Biochemist: The target is the HTH LytTR-type domain-containing protein from Runella sp., and the binder is a 94-residue minibinder. Residues are numbered along each chain as shown.
Target sequence: MIALTQPNLPAFTQLSLLGGHVRIDFCDIVFIEGQGNYTKFHTREGQRILTSKSLSFYRETLPAEFLRVHKSYFVNSLFIKALDKEVVLLTNEVSIPVSRRRRREIKLQTSLQKI
Starting binder sequence: MFKFTDKVIKDVRKVAKKLAKEGPVDFKNKKQVKKVLKLYEKVGIKNGMSKKDAKKVAKVHVRRMRGMKKSKFSAGRVARAMQGVFNLFQVLNQ

Predicted starting complex, target first:
Amino acid sequence: MIALTQPNLPAFTQLSLLGGHVRIDFCDIVFIEGQGNYTKFHTREGQRILTSKSLSFYRETLPAEFLRVHKSYFVNSLFIKALDKEVVLLTNEVSIPVSRRRRREIKLQTSLQKI
Amino acid sequence: MFKFTDKVIKDVRKVAKKLAKEGPVDFKNKKQVKKVLKLYEKVGIKNGMSKKDAKKVAKVHVRRMRGMKKSKFSAGRVARAMQGVFNLFQVLNQ
């Protein structure tokens, strides 16, 4: 078990996983991957934490900086290194597929590309 | 020119410390939203954004926070979301 420090931090700065045994600061999560009925969290330090809840379960609780780039992926915008036609390159050198529709939605939703 | 650097991260955290003194940030409160907008616009300008761009990224940040189901967030959570917006601005304008 890899446990982040059991925090006295406010709940809305951390995600509590595995019945409270694992608490992860949102800023330490690089991307989140759905695998059927399971979700895998990939941390900045390279940890992979698997939960028994689907990606859709987390959709309502993830903070705004997490972008849905693919049906199976959320990425933390803090860790985006580049956005290409078909991939998001992350700062940990992982490439995540992004659909054309979702790439367009990200650009429109943020309204940042022009300036 | 703007680059998302450790200085940006540090400056965002300084705003977070200032905001944290007043408790959670309520995005339904117009006064508090104006304060968030002003403080983070200043961070953008201090780090090389035009005033126009700095205003825009701060507005995007607030708009995204206001689109969430909750209206109140810790200053730390507000800051991390802002860091993401600053990074995305750099990525989209390379």
């Amino acid at each position: 078990m890899i446990a982040l420090t059991q925090p006295n931090l406010p709940a809305f700065t951390q995600l509590s996983l595995l019945g409270g045994h694992v608490r992860i600061d949102f800023c330490d999560i690089v991307f989140i991957e759905g695998q059927g009925n399971y979700t895998k969290f990939h941390t900045r330090e390279g940890q992979r934490i698997l939960t028994s809840k689907s990606l859709s379960f987390y959709r309502e609780t993830l903070p705004a900086e997490f972008l849905r780039v693919h049906k199976s992926y959320f990425v933390n915008s803090l860790f985006i290194k580049a956005l290409d036609k078909e991939v998001v390159l992350l700062t940990n050198e992982v490439s995540i597929p992004v659909s054309r529709r979702r790439r367009r939605e990200i650009k429109l939703q943020t309204s940042l590309q022009k300036i | 020119m703007f680059k998302f650097t450790d200085k940006v991260i540090k400056d965002v955290r300084k705003v977070a410390k200032k905001l944290a003194k007043e408790g959670p940030v309520d995005f339904k409160n117009k006064k508090q939203v104006k304060k968030v907008l002003k403080l983070y616009e200043k961070v953008g300008i201090k780090n090389g954004m035009s005033k126009k761009d700095a205003k825009k990224v701060a507005k995007v940040h607030v708009r995204r926070m206001r689109g969430m189901k909750k209206s109140k967030f810790s200053a730390g959570r507000v800051a991390r979301a802002m860091q993401g917006v600053f990074n995305l601005f750099q990525v989209l304008n390379q």
Which surface does the starting design use?

Structural biologist: It sits against a mostly greasy patch of the target. The binder's third and fourth helices carry most of the contacts. Helix 3 and the end of helix 4 lie near the target's closing helix, around Thr110 and Leu112. Helix 4 also runs past the target loop at Ser77 to Ile80 and the strand that follows, while the binder's Met68 loop meets the target's Pro63 and Ala64. One polar anchor stands out: the side chain of binder Asn87 hydrogen-bonds to the target backbone at Ser77, Leu78 and Ile80.

Biochemist: And what do the comparisons rest on?

Structural biologist: The structures are computed models, and every effect on binding comes from a calculated interface score, not a laboratory measurement. Each candidate is compared with the template, the best design so far, which at first is the starting design.

Biochemist: Take the end of the chain first. The candidate carries L92I and Q94I. Leu92, late in helix 4, packs against the target's Lys107, and Gln94, in the tail, only grazes Lys81. How does it compare?

Structural biologist: It is predicted to bind more weakly, so the template stays. The model does not place either isoleucine with confidence, so there are no new contacts to read and no reason to draw from them.

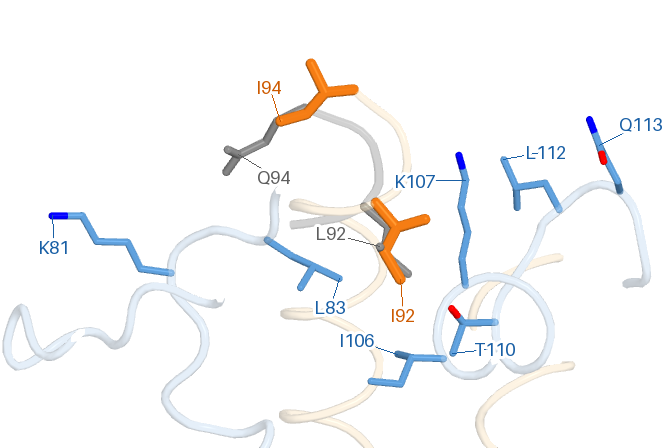
Close-up of L92I and Q94I, with the old side chains in gray, the new ones in orange and target residues including Lys81, Lys107 and Leu112 in blue. Only one of the repeated predictions is pictured each time, with dashes for its possible hydrogen bonds; the text goes by what most predictions agree on, which may be fewer bonds.

Biochemist: The next candidate pairs K56Y with L88W. On helix 3, Lys56 hydrogen-bonds to the backbone of target Ser111 and also packs on Ser111 and Ile115. Leu88, on helix 4, rests on Thr110.

Structural biologist: Weaker binding is predicted here too, and the template is unchanged. Neither aromatic side chain is placed reliably. Both replacements add bulk, and K56Y also removes a positive charge, but the model cannot say which matters.

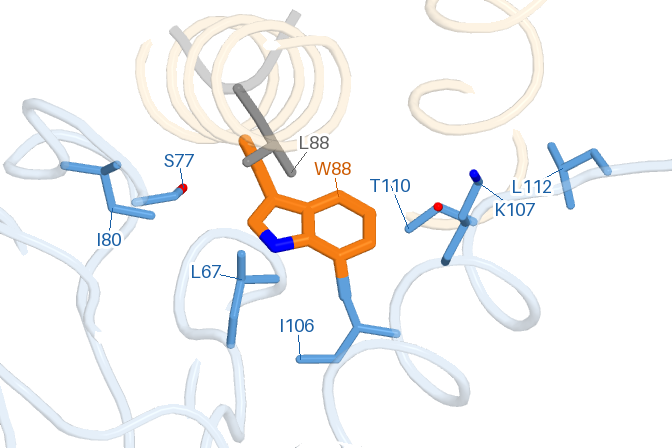
Close-up of L88W with target residues including Ile80, Lys107, Thr110 and Leu112.

Biochemist: Now S74M with F89Q. Ser74 is a loop residue that makes only slight contact with the target's Thr13. Phe89, on helix 4, packs against Leu112 and Ile115.

Structural biologist: This candidate is predicted to bind more weakly than the template, which stays as it is. The new side chains have no dependable position. A likely factor is F89Q, which puts a polar amide where an aromatic ring faced greasy target residues, though S74M changes at the same time.

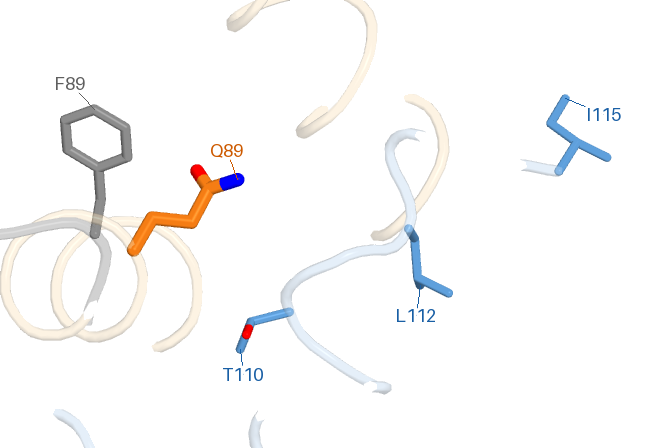
Close-up of F89Q with the target's Thr110, Leu112 and Ile115.

Biochemist: What about F73Y together with R80K? Phe73 is in a loop and has no steady contact with the target. Arg80, on helix 4, lies against Cys27.

Structural biologist: The prediction is again for weaker binding, and neither replacement is carried forward. With no trustworthy placement for Tyr73 or Lys80, the cause stays open. R80K keeps the positive charge, so loss of charge at that position cannot be the explanation.

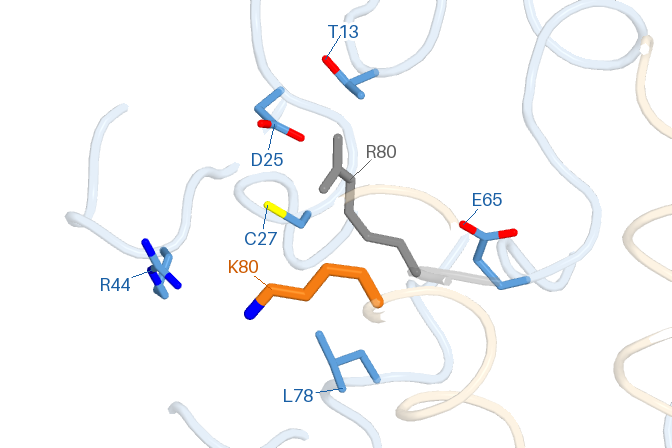
Close-up of R80K with target residues including Thr13, Cys27 and Glu65.

Biochemist: The following candidate trims position 88 with L88A and adds A81S. Leu88 packs on the target's Thr110, while Ala81, also on helix 4, just brushes Glu65.

Structural biologist: It is expected to bind more weakly, and the template holds. The interface is not modelled confidently at either site. Alanine offers much less greasy surface than leucine, which may contribute, but A81S cannot be separated from it.

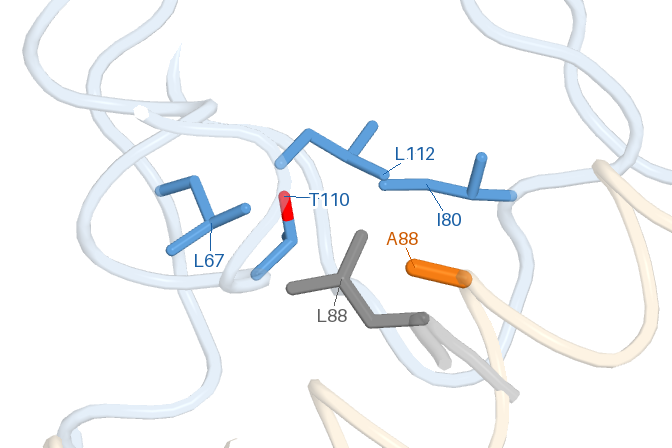
Close-up of L88A with the target's Leu67, Ile80, Thr110 and Leu112.

Biochemist: Turn to the loop before helix 4, with M68F and F73V. Met68 packs on the target's Pro63 and Ala64. Phe73 has no steady partner on the target.

Structural biologist: Predicted binding is essentially level with the template, so the template is kept. Phe68 meets the same Pro63 and Ala64, and Val73 touches nothing steadily, like the residue it replaces. Both side chains at 68 are large and nonpolar, which probably explains why they serve equally well.

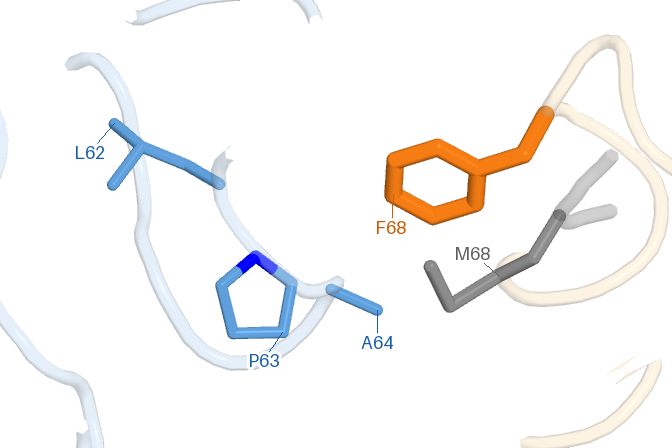
Close-up of M68F with the target's Leu62, Pro63 and Ala64.

Biochemist: Back on helix 4, a candidate combines R80M and Q83L. Arg80 packs on Cys27, and Gln83 has only a passing contact with Leu78.

Structural biologist: This one is predicted to bind much more tightly, and both replacements enter the template. Met80 reaches Phe12 as well as Cys27. Leu83 still makes only slight contact with Leu78, and Leu92 gives up its packing on Lys107. An uncharged, flexible side chain probably suits Phe12 and Cys27 better than a charged one, but the gain belongs to the pair, since neither replacement is tested alone.

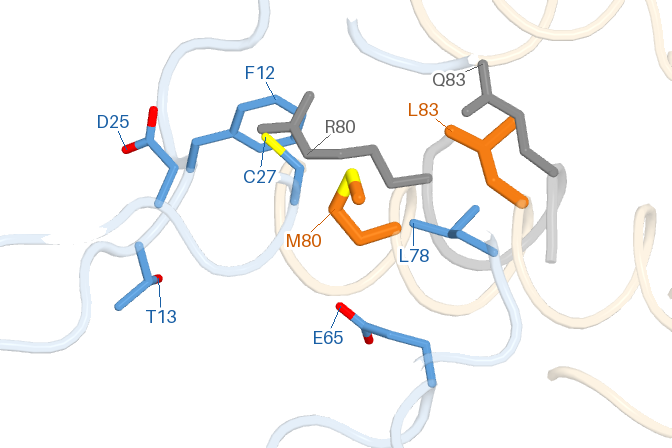
Close-up of R80M and Q83L with target residues including Phe12, Cys27 and Leu78.

Biochemist: From that new template, consider F4W with L83S. Phe4, in the loop near the start of the binder, now packs on the target's Ile2. Leu83 lightly touches Leu78.

Structural biologist: Binding is predicted to be much weaker, so Phe4 and Leu83 remain. Trp4 has no steady contact with the target, and Ser83 keeps just the light touch on Leu78. The lost packing on Ile2 fits the result, as does swapping a greasy side chain for a small polar one at 83. The model does not divide the blame.

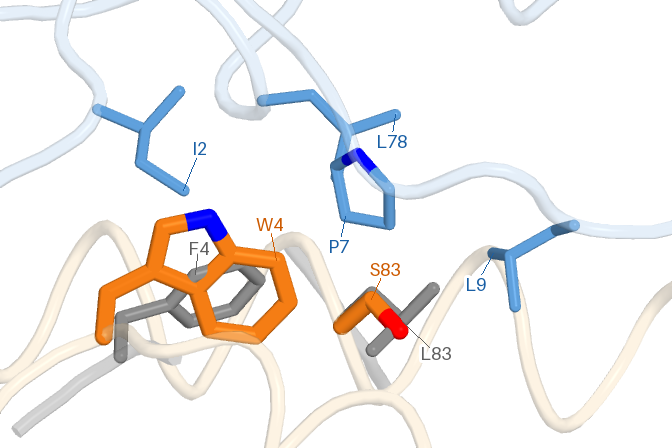
Close-up of F4W and L83S with the target's Ile2, Pro7, Leu9 and Leu78.

Biochemist: Next come A54F on helix 3 and R77E on helix 4. Ala54 has no steady contact with the target. Arg77 makes slight contact with Thr13 and Phe26.

Structural biologist: The candidate is predicted to bind much more tightly, and A54F and R77E join R80M and Q83L in the template. Oddly, the new residues do little at the interface themselves: Phe54 has no steady target contact, and Glu77 only grazes Thr13. The changes lie elsewhere. Arg13 now hydrogen-bonds to the backbone of target Asn8, Ala16 packs on Phe12, and Lys56 packs on Leu112. In exchange, Lys56 and Arg64 lose their hydrogen bonds to the backbone of Ser111 and Ala64. These contacts do not show why the pair helps.

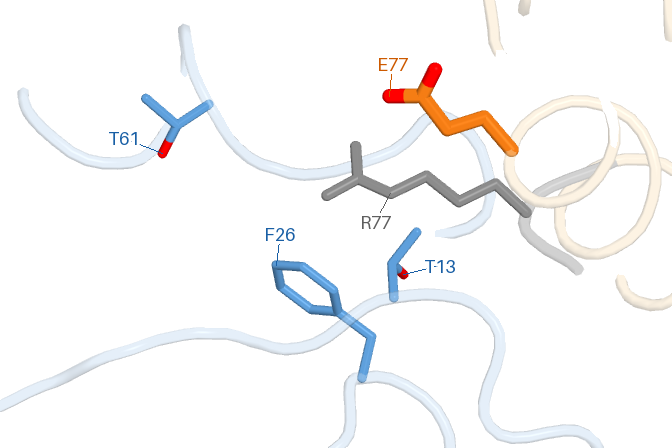
Close-up of R77E with the target's Thr13, Phe26 and Thr61.

Biochemist: In this template, Val60 on helix 3 packs on the target's Leu112, and nearby Val57 touches the same leucine lightly. The candidate has V57K and V60N.

Structural biologist: A much weaker binder is predicted, and both valines stay. Asn60 finds a hydrogen bond to Ser111 and packs on it, and Lys57 also packs on Ser111. However, the whole pose shifts. Lys56 leaves Leu112, and Arg64 loses its packing on Leu67 and its hydrogen bond to Ser77, although Leu88 gains Thr110. The likely reason is that two polar side chains replace greasy ones beside Leu112, and the new hydrogen bond does not make up for it.

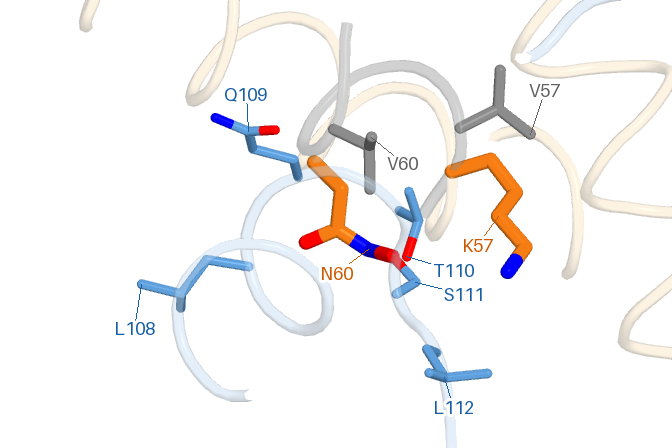
Close-up of V60N and V57K with target residues including Ser111 and Leu112.

Biochemist: Now R63K with V91L. Arg63, on helix 3, forms a salt bridge with the target's Glu105 and packs on Leu108. Val91, on helix 4, packs on Ile80, Lys81 and Ala82.

Structural biologist: It is predicted to bind much more weakly, leaving the template alone. Lys63 keeps Leu108 but not the salt bridge, and Leu91 no longer packs on Ala82. Nearby, Asn87 loses its hydrogen bond to the backbone of Leu78 and Leu88 loses Ile80, while Met80 gains Leu78. The missing salt bridge probably costs something, but V91L may cost as much.

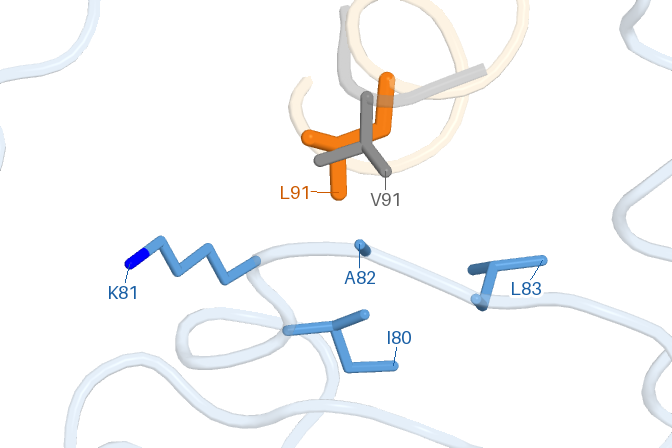
Close-up of V91L with the target's Ile80, Lys81, Ala82 and Leu83.

Biochemist: A candidate with R13M and L88W brings tryptophan to position 88 in the current template. Arg13, on helix 1, hydrogen-bonds to the backbone of Asn8 and packs on Pro10. Leu88 now packs on Ser77 and Ile80.

Structural biologist: The template survives, because this candidate is predicted to bind much more weakly. Met13 keeps Pro10 but loses the hydrogen bond. Trp88 actually touches more of the target, packing on Ile80, Leu83, Ile106 and Thr110. Meanwhile Ala79 and Met80 come away from Phe12, and Val85 from Leu112, though Met80 and Leu83 gain Leu78. The large ring may be displacing its neighbors, so its own added contacts are a poor guide to the whole interface.

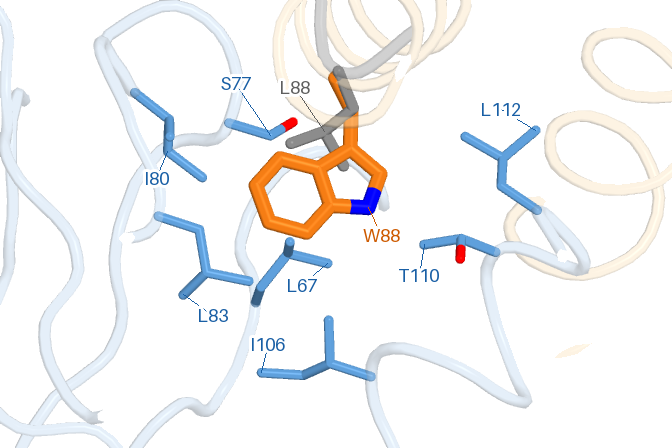
Close-up of L88W with target residues including Ile80, Leu83, Ile106 and Thr110.

Biochemist: Consider F89L and V91F, both on helix 4. Phe89 packs on Leu112, and Val91 on Ile80, Lys81 and Ala82.

Structural biologist: Much weaker binding is predicted, and neither replacement is kept. Leu89 scarcely reaches Leu112, whereas Phe91 holds the same target residues as the valine did. Val60 and Val85 also lose Leu112, and Leu92 loses Thr110. Leucine's smaller side chain at 89 is a plausible cause, but V91F could also disturb the fit.

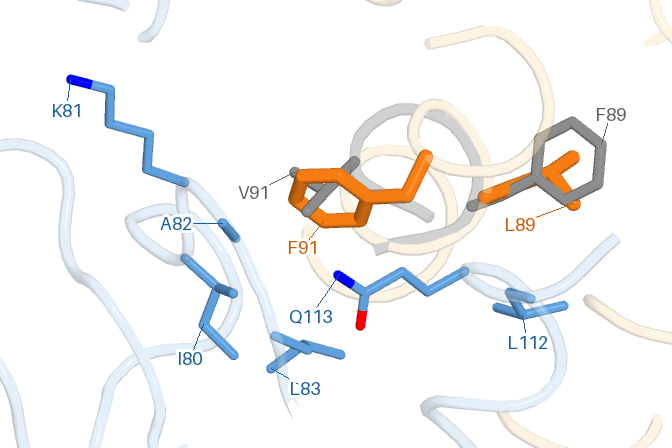
Close-up of V91F and F89L with target residues including Ile80, Ala82 and Leu112.

Biochemist: The next candidate puts leucine at two loop positions, F4L and M68L. Phe4 touches Leu78 only lightly in this template, and Met68 packs on Pro63 and Ala64.

Structural biologist: There is no real difference in predicted binding, and the template is retained. Leu4 has no steady contact, and Leu68 keeps Ala64 but not Pro63. Ile9 leaves the target's Leu9 and Lys56 leaves Leu112, while Leu88 gains Gln109. Leucine at 68 remains greasy, which may be enough for this part of the site.

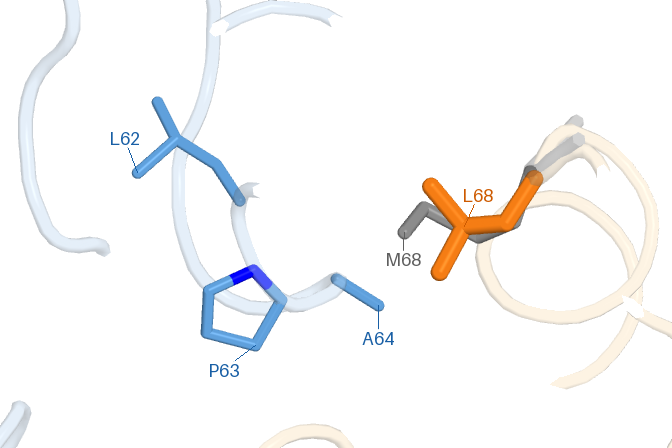
Close-up of M68L with the target's Leu62, Pro63 and Ala64.

Biochemist: What follows from R13K with L92F? Arg13 has its hydrogen bond to the backbone of Asn8 and its packing on Pro10. Leu92 packs on Leu83, Thr110, Leu112 and Gln113, and its own backbone hydrogen-bonds to Gln113.

Structural biologist: Predicted binding is about equal, so the template does not change. Lys13 packs on Pro10 and Phe12 without the hydrogen bond. Phe92 keeps Leu83 and Thr110 but loses Leu112 and both contacts with Gln113. Other contacts are traded: Ile9 gains Asn8, Arg64 gains a hydrogen bond to the backbone of Gln109, and Leu88 gains Thr110, while Asn87 loses its bond at Leu78 and Val91 loses Ala82. The gains and losses may roughly cancel.

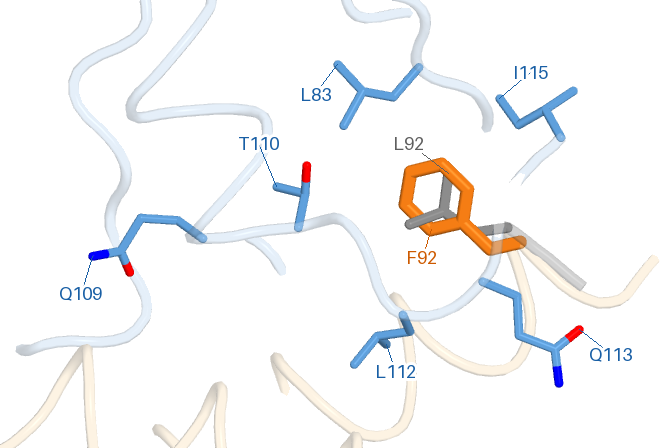
Close-up of L92F with target residues including Leu83, Thr110, Leu112 and Gln113.

Biochemist: Next, I9L and L88A. Ile9, on helix 1, packs on the target's Leu9 and Pro10. Leu88 packs on Ser77 and Ile80.

Structural biologist: This candidate is predicted to bind much more weakly, and the template stands. Neither new side chain has a reliable modelled position. I9L hardly changes size or polarity, while L88A removes a good deal of greasy surface, so the second looks the likelier culprit, without proof.

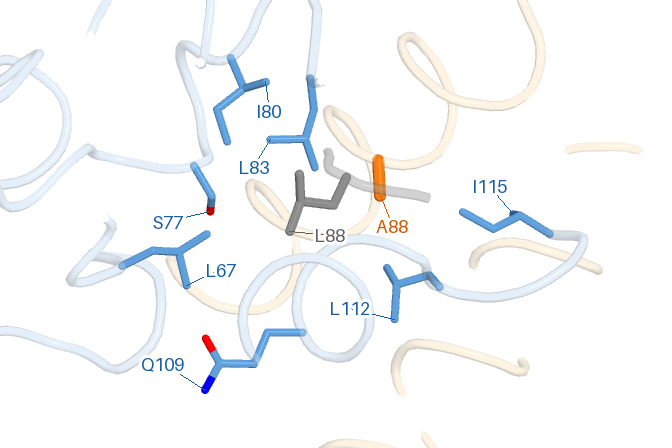
Close-up of L88A with target residues including Ser77, Ile80 and Leu112.

Biochemist: Then I9R with A79G. Ile9 is the helix 1 residue on Leu9 and Pro10, and Ala79, on helix 4, packs on Phe12.

Structural biologist: Binding is predicted to be weaker, and both original residues are kept. Arg9 drifts to slight contacts with Met1, Ile2 and Leu78, and Gly79 has no steady contact. Arg13 loses its hydrogen bond to the backbone of Asn8, Ala16 loses Phe12, and Lys56 loses Leu112. A charged side chain is probably a poor substitute on the greasy Leu9 and Pro10, though A79G may share the cost.

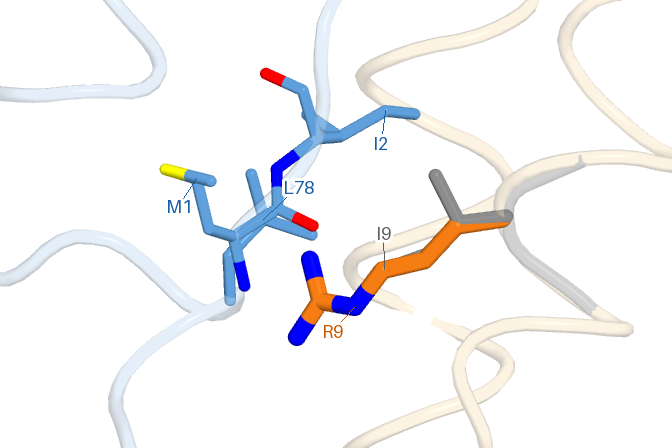
Close-up of I9R, with the old binder laid onto the new pose, and the target's Met1, Ile2 and Leu78.

Biochemist: And K69A with A79Y? Lys69, in a loop, only skims the target's Glu60. Ala79 packs on Phe12.

Structural biologist: The prediction is for much weaker binding, and the template is unchanged. Ala69 has no steady contact, while Tyr79 packs on both Phe12 and Thr13. Phe4 gains Leu78 and Arg13 gains Leu9, yet Ile9 leaves Leu9, Arg13 loses its hydrogen bond to Asn8, and Lys56 leaves Leu112. Tyrosine's bulk may be forcing these shifts, although K69A is present too.

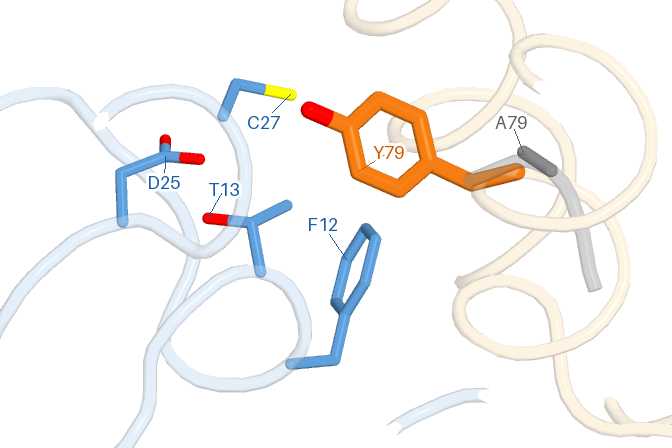
Close-up of A79Y with the target's Phe12, Thr13, Asp25 and Cys27.

Biochemist: Which design stands as the best overall?

Structural biologist: The one carrying A54F, R77E, R80M and Q83L, predicted to bind much more tightly than the starting design.
Best binder sequence: MFKFTDKVIKDVRKVAKKLAKEGPVDFKNKKQVKKVLKLYEKVGIKNGMSKKDFKKVAKVHVRRMRGMKKSKFSAGEVAMAMLGVFNLFQVLNQ

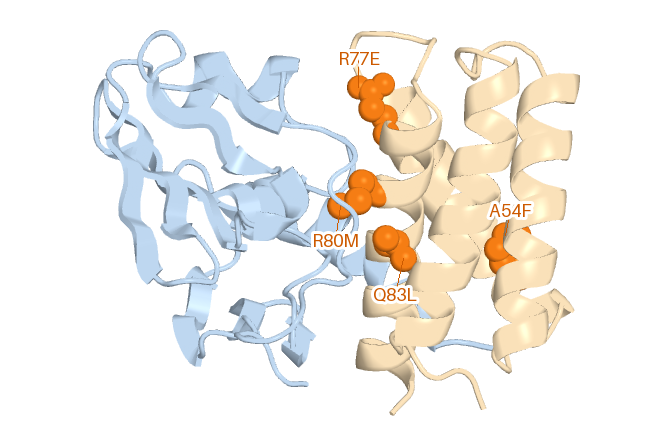
The whole complex, with the target in pale blue, the binder in pale orange and the side chains that differ from the start as orange spheres.

Biochemist: So what does this target want from a binder?

Structural biologist: The predictions favor a greasy helix 4 face with carefully sized side chains. Leucine is favored at 88: both tryptophan and alanine do worse there, each time alongside another replacement. Phenylalanine is favored at 89 over glutamine or leucine, and valine at 91 over leucine or phenylalanine, with the same caution about partners. At 80, methionine beside Phe12 and Cys27 is part of a strong gain, while lysine appears in a weaker candidate. Leucine at 83 belongs to that same gain.

Biochemist: And away from that face?

Structural biologist: Small alanine suits 79, where glycine and tyrosine both appear in weaker candidates. Valine at 60 suits Leu112 better than asparagine seems to. Isoleucine at 9 is the safer choice for Leu9 and Pro10. Position 68 is forgiving, accepting methionine, phenylalanine or leucine. Position 92 tolerates phenylalanine, though isoleucine falls in a weaker candidate.

Biochemist: Where do polar groups belong?

Structural biologist: At a few defined spots. Arg63 pairs with Glu105, and Asn87 holds the backbone of the Ser77 to Ile80 loop, though Asn87 itself is never varied. At 13, lysine does as well as arginine, while methionine appears in a much weaker candidate, so a positive charge may help. What the predictions warn against is polarity beside Leu112, and bulk added to a packed position just because it touches more of the target. The benefit of A54F with R77E remains unexplained, and is best treated as a result for the pair.